The antibody Fv covered a highly charged patch on an ANR family transcriptional regulator, where a short, arginine-rich loop joined helical stretches bearing several glutamates.

Target sequence: MKKLESYRDFSQHAAEMERAGAWKQAESAWEKAATVARRRENQEWAENRRLFCAHYVRYPARRPEVNHG

Starting Fv: VH: QVQLQQPGAELVKPGTSMKLSCKASGYTFTSYKMHWVKQRPGQGLEWIGMIRPSSGGTKYNENFKSKATLTVDKSSSTAYMQFSSLTSEDSAVYYCVRYDFPLRPNDPGTSYWGQGTTLTVSS VL: DIVLTQSPASLAVSLGQRATISCRASESLSEDDFNYLHWYQQKPGQPPKLLIFRASKLKSGIPVRFSGSGSRTDFTLTINPVEADDVATYYCHQDYITPFTFGSGTKLEIK

In silico complex, binder last:
Amino acid sequence: MKKLESYRDFSQHAAEMERAGAWKQAESAWEKAATVARRRENQEWAENRRLFCAHYVRYPARRPEVNHG
Amino acid sequence: QVQLQQPGAELVKPGTSMKLSCKASGYTFTSYKMHWVKQRPGQGLEWIGMIRPSSGGTKYNENFKSKATLTVDKSSSTAYMQFSSLTSEDSAVYYCVRYDFPLRPNDPGTSYWGQGTTLTVSS
Amino acid sequence: DIVLTQSPASLAVSLGQRATISCRASESLSEDDFNYLHWYQQKPGQPPKLLIFRASKLKSGIPVRFSGSGSRTDFTLTINPVEADDVATYYCHQDYITPFTFGSGTKLEIK
């Protein structure tokens, strides 16, 4: 079990959740990434990704297909 | 027009707790971070921290982590800073600030400042 | 923490002359062609007023006699020509890496 503590940890986890179509979990991970980020550019990126994921939480019918490979 | 309303002055005794308010208007409160800045007389400006009203997420200057707690009330578009155990070193003007510095080359930047609350901690 | 060192701490300039204020950062404030350095003016009893953002960009409504230059760790605010309304304290501010920080200030006076 890996404890997520850094921006890199949270942002990588959030990206994994996005790829899996786990939009609520991705939104939560981006929020944590935005909170721990020290660099302004990382704060802005994480916040924008959180809003992107929140869109698909709010509107499930708009979600992209998840590829199974 | 963006406005950040703060009470002008507060007088409190040492050792008490106090909550300063910053009421926002003229924009979507949950779309922008709110920052707090301290200025003691004859001294410079210190960034205290910031809060994301949409989630309540916070980031603090380490020097203020044990002194200040940032919260919001989304329903009233109000940001708060609460002090723990005030001392004379907390006497200062406290500003709430919305920075607006987009990471796009052609977007103009600005900042919106409250008028500041002058906090005096005196027996 | 990024320390912003301003010089001079105070400056007396004749009307019509040039004032130059320096801000040096302990770490680079430049990334992806953005400079995360801003200049504020503050008069007594007022909140800070933004003059220059991203090191060199003039905020809307600020006179063109204010200008900014520099990158990475060395930044300059120039006021030319200095007018009586410019009596104030000037601060640099970085929003690159938390904790965000301010310079110690430069007080401008007319001699």

HC and LC mark binder residues on the heavy and light chains, numbered sequentially along each; residues without a chain label belong to the target. All structures and outcomes were computed, and none was tested experimentally. Each trial was compared with the baseline, the best design up to then.

Trial 1 made HC L103→Q in CDR-H3, where the leucine lay against E41 and E44. The change was predicted to hurt binding. The variant had no reliable placement on the target. A nonpolar side chain may have suited the carbon stems of those glutamates better than an amide did.

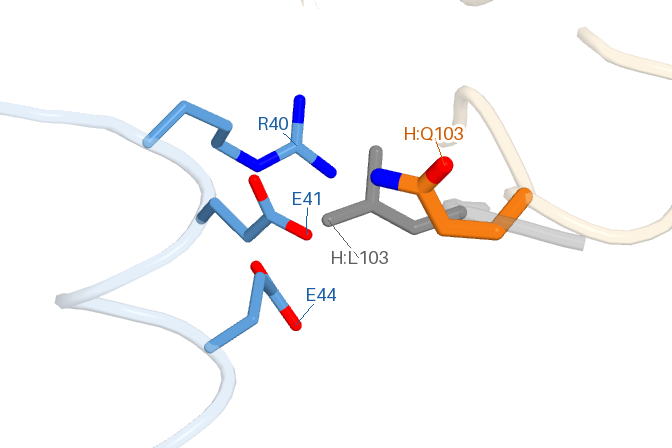
HC L103→Q, overlaid on the earlier pose near R40, E41 and E44, with the old side chain gray, the new one orange and target residues blue. Each close-up shows one of several predicted models, with close polar atoms joined by dashes; the text follows the consensus of the predictions, so the two can differ.

Trial 2 took up LC K59→Q, at a CDR-L2 lysine with no regular target contact. This tended to worsen modelled binding. The pose became uncertain, and the contacts did not explain why.

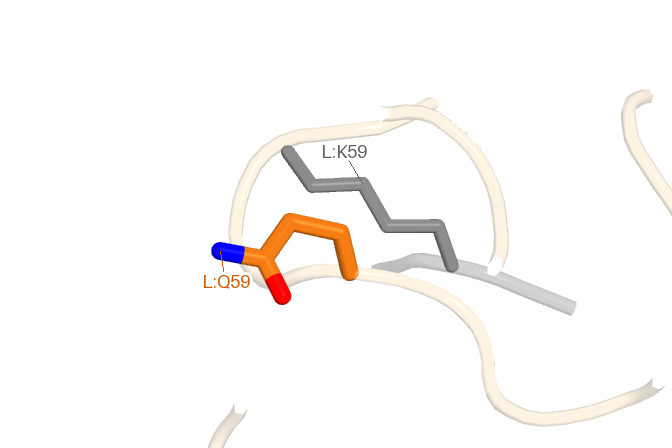
LC K59→Q, with no target residue near enough to draw.

Trial 3 combined HC S54→D, LC R54→K, LC D95→N and LC Y96→S. The serine had hydrogen-bonded to R50, the arginine sat near the like-charged R40, the aspartate formed a salt bridge with R40, and the tyrosine hydrogen-bonded to R39 and the R40 backbone. Carrying these edits, the binder was expected to attach less firmly. No dependable pose emerged. Removing a charge partner of R40 was one plausible cost, though no edit was isolated.

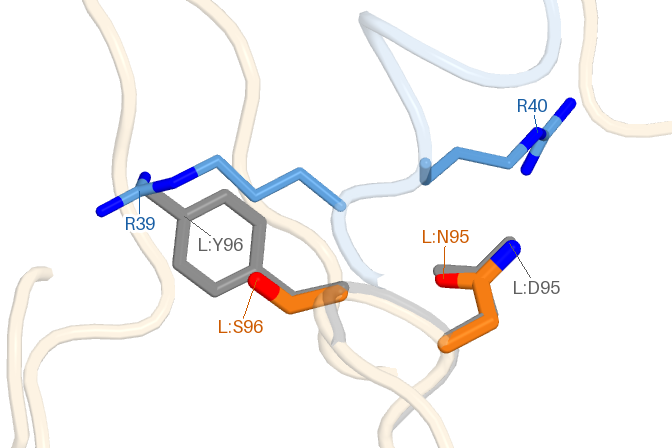
LC Y96→S and LC D95→N, overlaid on the earlier pose beside R39 and R40.

Trial 4 brought together HC Y99→F, HC P105→N, LC D32→T and LC I97→E. Neither HC residue had held a contact, the aspartate sat near the like-charged E41, and the isoleucine rested on R38 and R39. The changes were predicted to help binding, and all entered the baseline. LC E97 stayed against R38 and added a salt bridge to it, while the other new residues made no lasting contact. Elsewhere, HC K59 reached the A37 backbone and HC S54 lost R50. Better charge matching, with an acid added beside the arginines and another removed near E41, was a likely reason, but the credit belonged to the group.

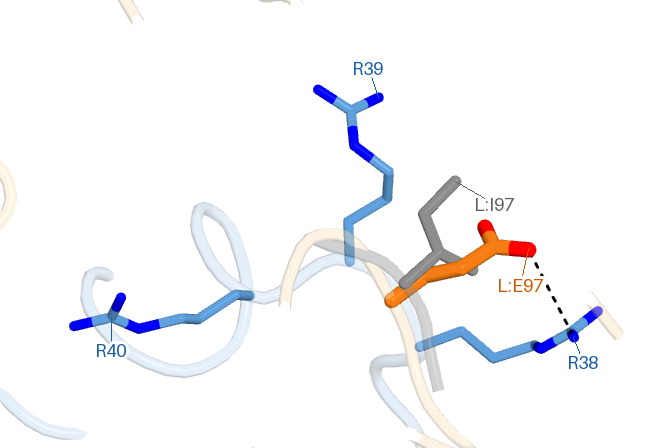
LC I97→E beside R38, R39 and R40.

Trial 5 examined LC E97→D, shortening the CDR-L3 acid paired with R38. Modelled binding worsened greatly. The binder could no longer be placed with confidence. Since the charge was unchanged, length probably mattered, perhaps for lying along the arginine as well as reaching its tip.

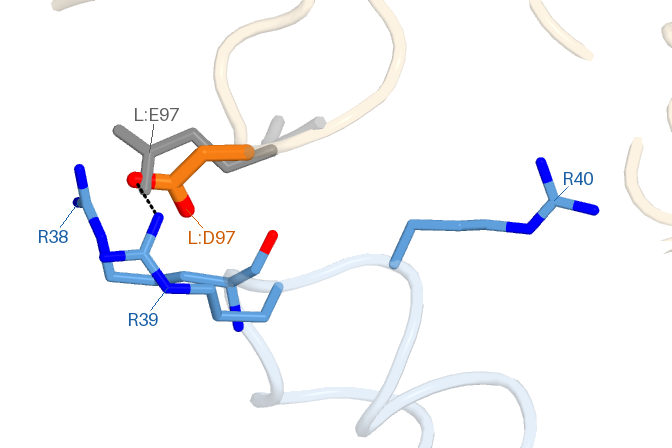
LC E97→D beside R38, R39 and R40.

Trial 6 made HC R52→D, HC G57→N, LC E31→D and LC T98→D. The arginine had bonded to target E31 and T35, and the glycine had no persistent contact. The glutamate paired with R39 while sitting near E41, and the threonine held the R38 backbone. With these edits, the binder was expected to attach about as firmly, so the baseline stood. HC D52 lost its partners and LC D31 lost R39. However, HC N57 hydrogen-bonded to target E31, and LC D98 kept the backbone bonds and reached Q43. Gains may have offset losses.

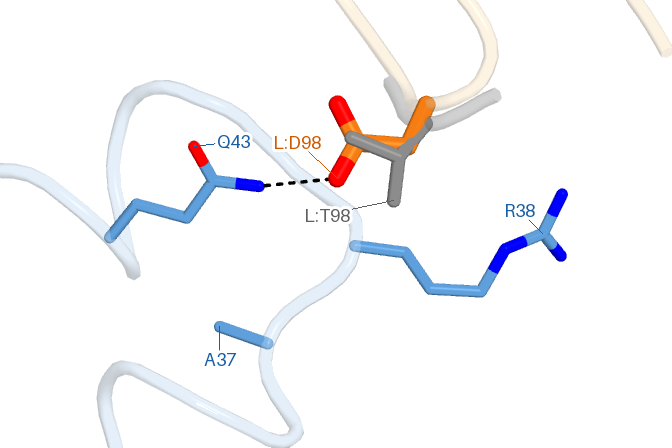
LC T98→D with A37, R38 and Q43.

Trial 7 joined HC R52→D, LC E31→N, LC Y96→L and LC T98→P. The old residues had engaged, respectively, target E31 and T35, R39, both R39 and R40, and the R38 backbone. The changes were predicted to hurt binding badly. No trustworthy pose remained. Proline has no backbone NH and could have disrupted the pairing with R38, though the removed salt bridges were also suspects.

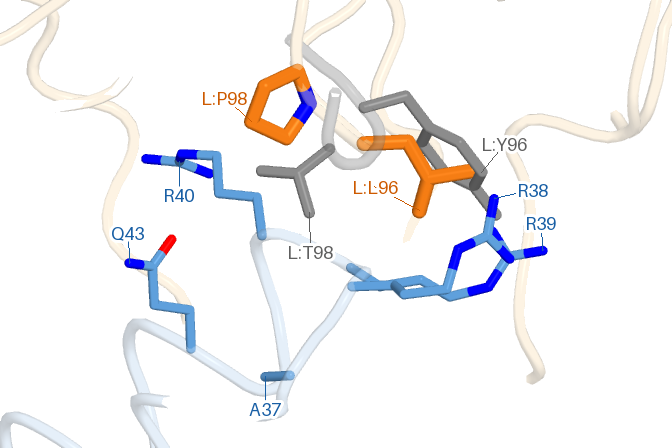
LC Y96→L and LC T98→P with A37, R38, R39, R40 and Q43.

Trial 8 considered HC F101→Y, at a CDR-H3 residue whose backbone hydrogen-bonded to R40. Modelled binding stayed about level, and the edit was not kept. The bond survived, and HC K33 came near R40. The added hydroxyl found no partner, which probably explained the indifference.

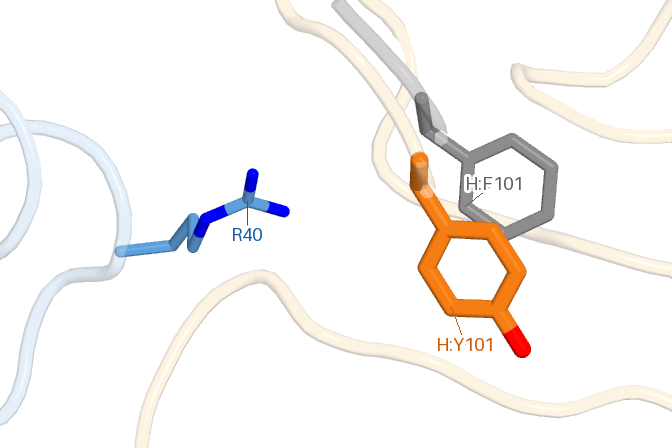
HC F101→Y beside R40.

Trial 9 made LC P99→S, at a CDR-L3 proline that only grazed R38. Carrying it, the binder was expected to attach more firmly, and it became the baseline. The serine held no contact itself. Its neighbour LC T98 exchanged one bond to R38 for a bond to the A37 backbone, HC K33 settled against Q43, and HC S54 regained R50, while HC K59 lost its bonds to the target backbone. Releasing the proline's constraint may have let the loop seat better.

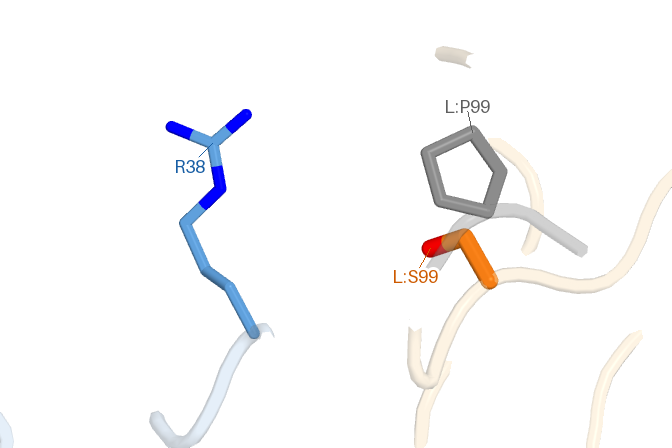
LC P99→S beside R38.

Trial 10 made LC F34→R in CDR-L1, where the phenylalanine had no consistent contact. The change was predicted to be roughly neutral and was not adopted. The arginine only brushed E41, apparently too lightly to help, and HC L103 lost its contact with R40.

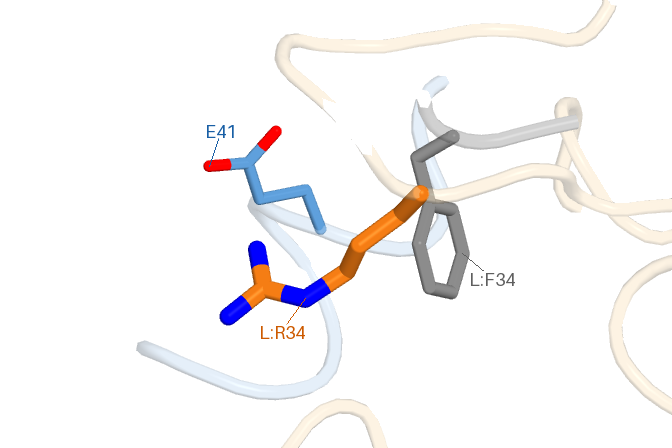
LC F34→R near E41.

Trial 11 considered LC Y96→I. The tyrosine had leaned on R39, hydrogen-bonded to it, and paired backbones with R40. The edit tended to improve modelled binding and joined the baseline. Isoleucine gave up the hydrogen bonds to R39 but still lay against it and kept the backbone pairing. HC L103 gained a backbone bond to E44, and HC R52 moved against T35 and nearer R50, which HC S54 released. A compact, branched side chain may have fitted the stem of R39 better.

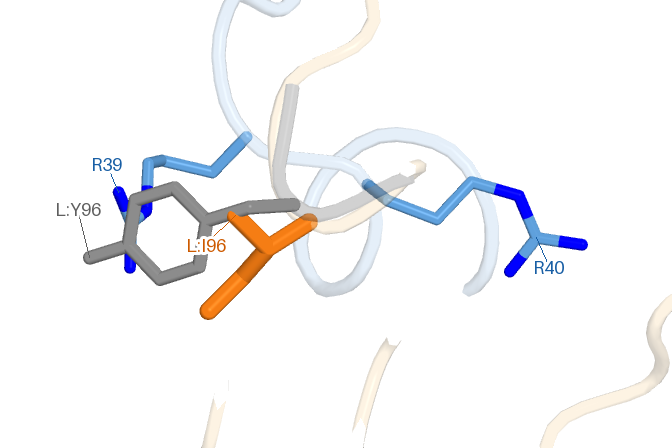
LC Y96→I with R39 and R40.

Trial 12 repeated LC F34→R on the updated baseline, where the phenylalanine still lacked a stable contact. The binder was expected to attach with about equal firmness, and the edit was again left out. This time the arginine formed a salt bridge with E41. Such a pair may have barely repaid the cost of displacing water.

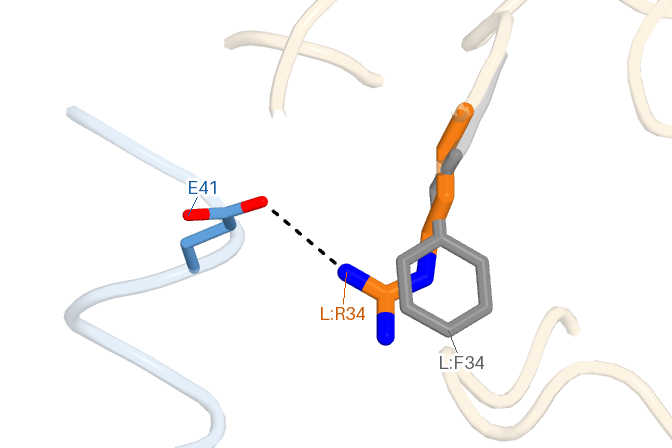
LC F34→R beside E41.

Trial 13 made HC D100→G, at a CDR-H3 aspartate with no sustained target contact. The change was predicted to hurt binding. Glycine made no contact either, and HC R52 gained hydrogen bonds to A34 and T35, so the contacts did not account for the decline. The loop may have become too flexible.

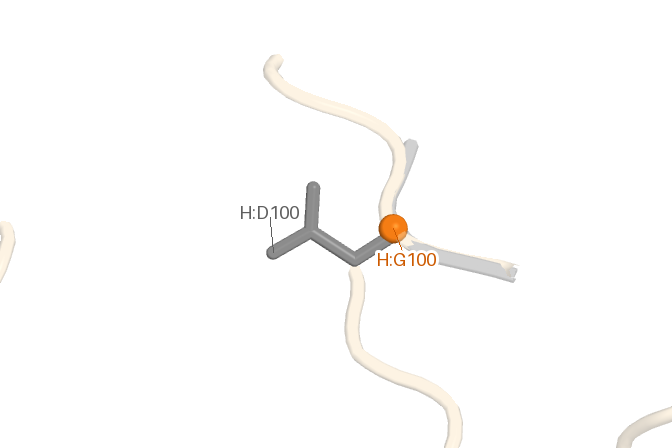
HC D100→G, with no target residue within drawing range.

Trial 14 grouped HC R52→D, HC S55→L, LC R54→L and LC E97→D. HC R52 had formed salt bridges with target E31 and E47, HC S55 hydrogen-bonded to target E31, LC R54 had no firm contact, and LC E97 by now paired with R39. Modelled binding fell sharply. HC D52 faced the like-charged E47, HC L55 lay against target E31 and R50 without the hydrogen bond, and LC L54 remained unengaged. LC D97 paired with R38 instead, and HC L103 lost E44. Charge reversal and the shortened acid were both plausible causes.

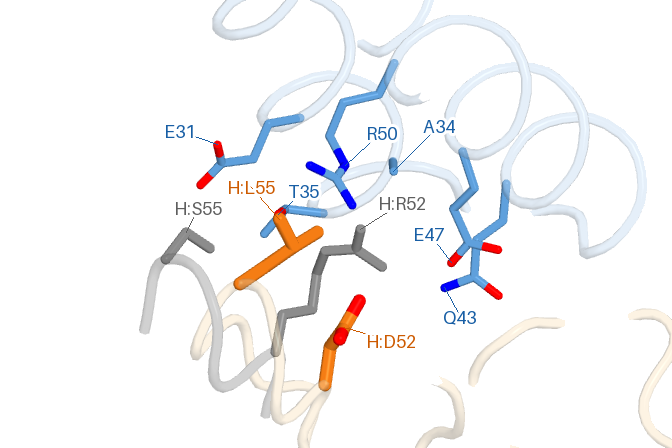
HC R52→D and HC S55→L among target E31, A34, T35, Q43, E47 and R50.

Trial 15 made HC R52→K alone, at the CDR-H2 arginine that bridged target E31 and E47 and rested against T35 and E47. Carrying lysine, the binder was expected to attach less firmly. The salt bridges survived, but the snug fit did not, and HC K33, HC S55 and HC L103 each lost a contact, though LC E27 gained R38. Arginine's broad, flat tip probably supplied something beyond charge in this setting.

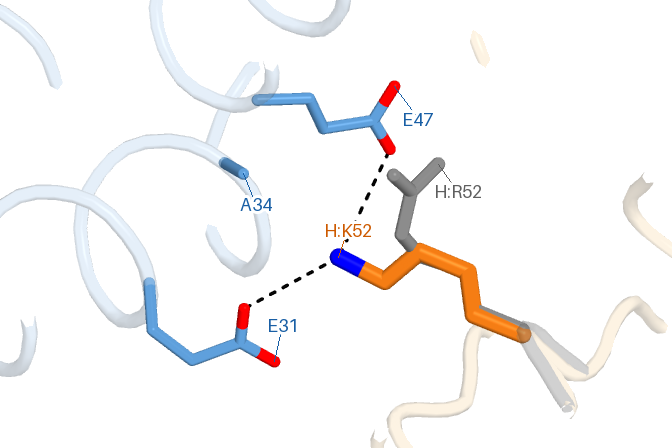
HC R52→K with target E31, A34 and E47, the old binder overlaid on the new pose.

Trial 16 combined HC K33→D, LC E31→N, LC I96→L and LC E97→G. The lysine had paired with E47, touched Q43 and sat near R40. Both glutamates paired with R39, and the isoleucine lay against it. The changes were predicted to hurt binding severely. The pose could not be established. Stripping R39 of its acidic partners while placing an acid near E47 probably spoiled the charge match, though individual effects were unresolved.

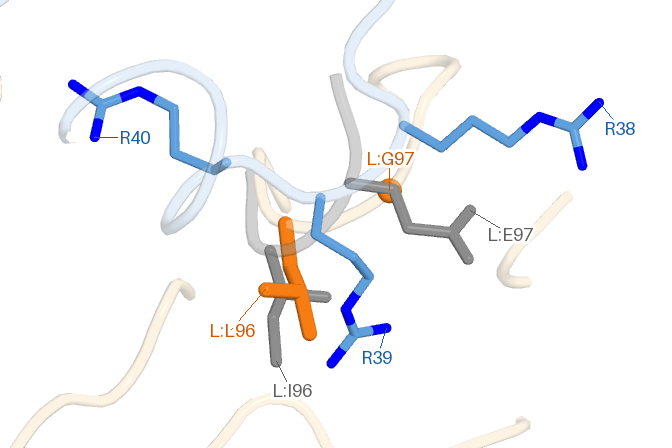
LC I96→L and LC E97→G, overlaid on the earlier pose with R38, R39 and R40.

Trial 17 considered HC G57→S, at a CDR-H2 glycine that just skimmed T35. This tended to worsen modelled binding. Serine pressed against T35 and hydrogen-bonded to it. HC R52 also bonded to T35 but lost its close fit against T35 and E47. That disturbance may have outweighed the new bonds, although asparagine here had been tolerated in trial 6, when the arginine was also replaced.

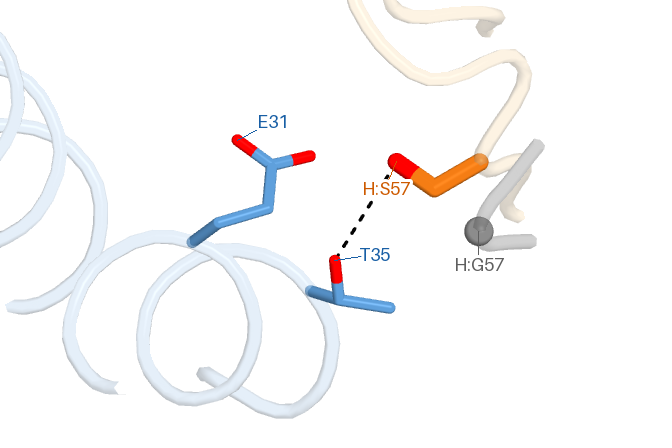
HC G57→S near target E31 and T35.

Trial 18 made HC T58→S, HC L103→F, LC I96→H and LC T98→I. HC T58 had grazed T35, and the leucine covered R40, E41 and E44. The isoleucine rested on R39, while LC T98 bonded to the A37 and R38 backbone and touched Q43. With these edits, the binder was expected to attach far less firmly. HC S58 still grazed T35, HC F103 kept the surface contacts but lost the backbone bond to E44, and LC H96 hydrogen-bonded to R39 instead of resting on it. LC I98 retained only its backbone pairing with R38. A looser CDR-L3 grip was a likely contributor.

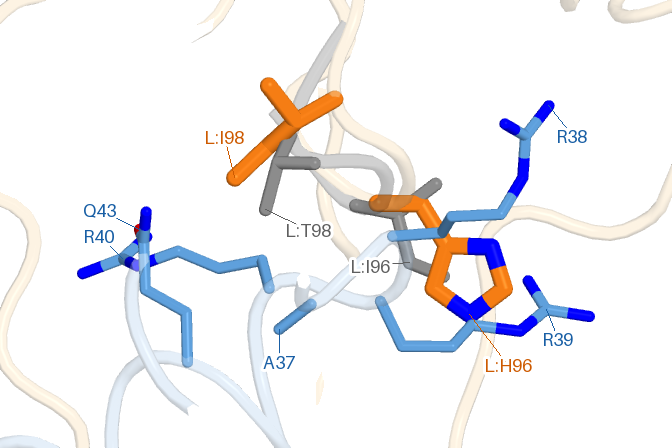
LC T98→I and LC I96→H with A37, R38, R39, R40 and Q43.

The best design was the baseline from trial 11, carrying HC Y99→F, HC P105→N, LC D32→T, LC Y96→I, LC I97→E and LC P99→S. It was predicted to bind far better than the start, with moderate confidence in its interface.

Final Fv: VH: QVQLQQPGAELVKPGTSMKLSCKASGYTFTSYKMHWVKQRPGQGLEWIGMIRPSSGGTKYNENFKSKATLTVDKSSSTAYMQFSSLTSEDSAVYYCVRFDFPLRNNDPGTSYWGQGTTLTVSS VL: DIVLTQSPASLAVSLGQRATISCRASESLSETDFNYLHWYQQKPGQPPKLLIFRASKLKSGIPVRFSGSGSRTDFTLTINPVEADDVATYYCHQDIETSFTFGSGTKLEIK

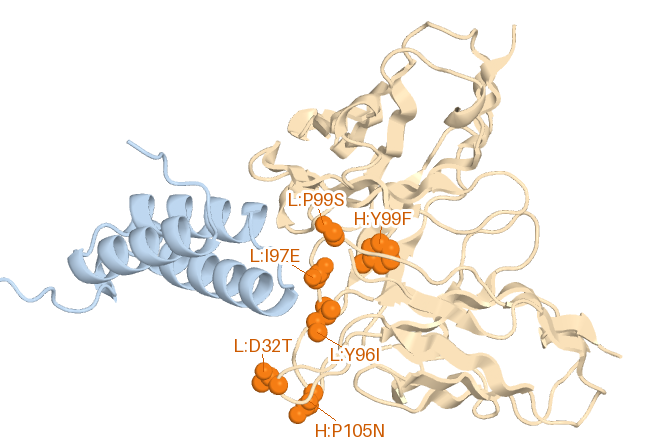
The final complex, with the target pale blue, the binder pale orange and side chains changed from the start as orange spheres.

The predictions favored a binder that gripped the R38–R40 loop through CDR-L3 backbone bonds, with isoleucine at LC 96, a full-length glutamate at LC 97, a small polar residue at LC 98 and serine over proline at LC 99. LC E31 gave R39 another acidic partner, while LC Y36 and the HC 101 backbone held R40. On the helices, the favored arrangement placed leucine at HC 103 against E41 and E44, lysine at HC 33 toward E47, arginine at HC 52 between target E31 and E47, and serine at HC 55 beside target E31.

The predictions disfavored shortening LC E97, putting glutamine at HC 103, lysine at HC 52 or serine at HC 57, and most combinations that removed charge partners. Even LC K59 and HC D100, which held no target contact, were better left in place, and an extra salt bridge or hydrogen bond did not by itself improve predicted binding.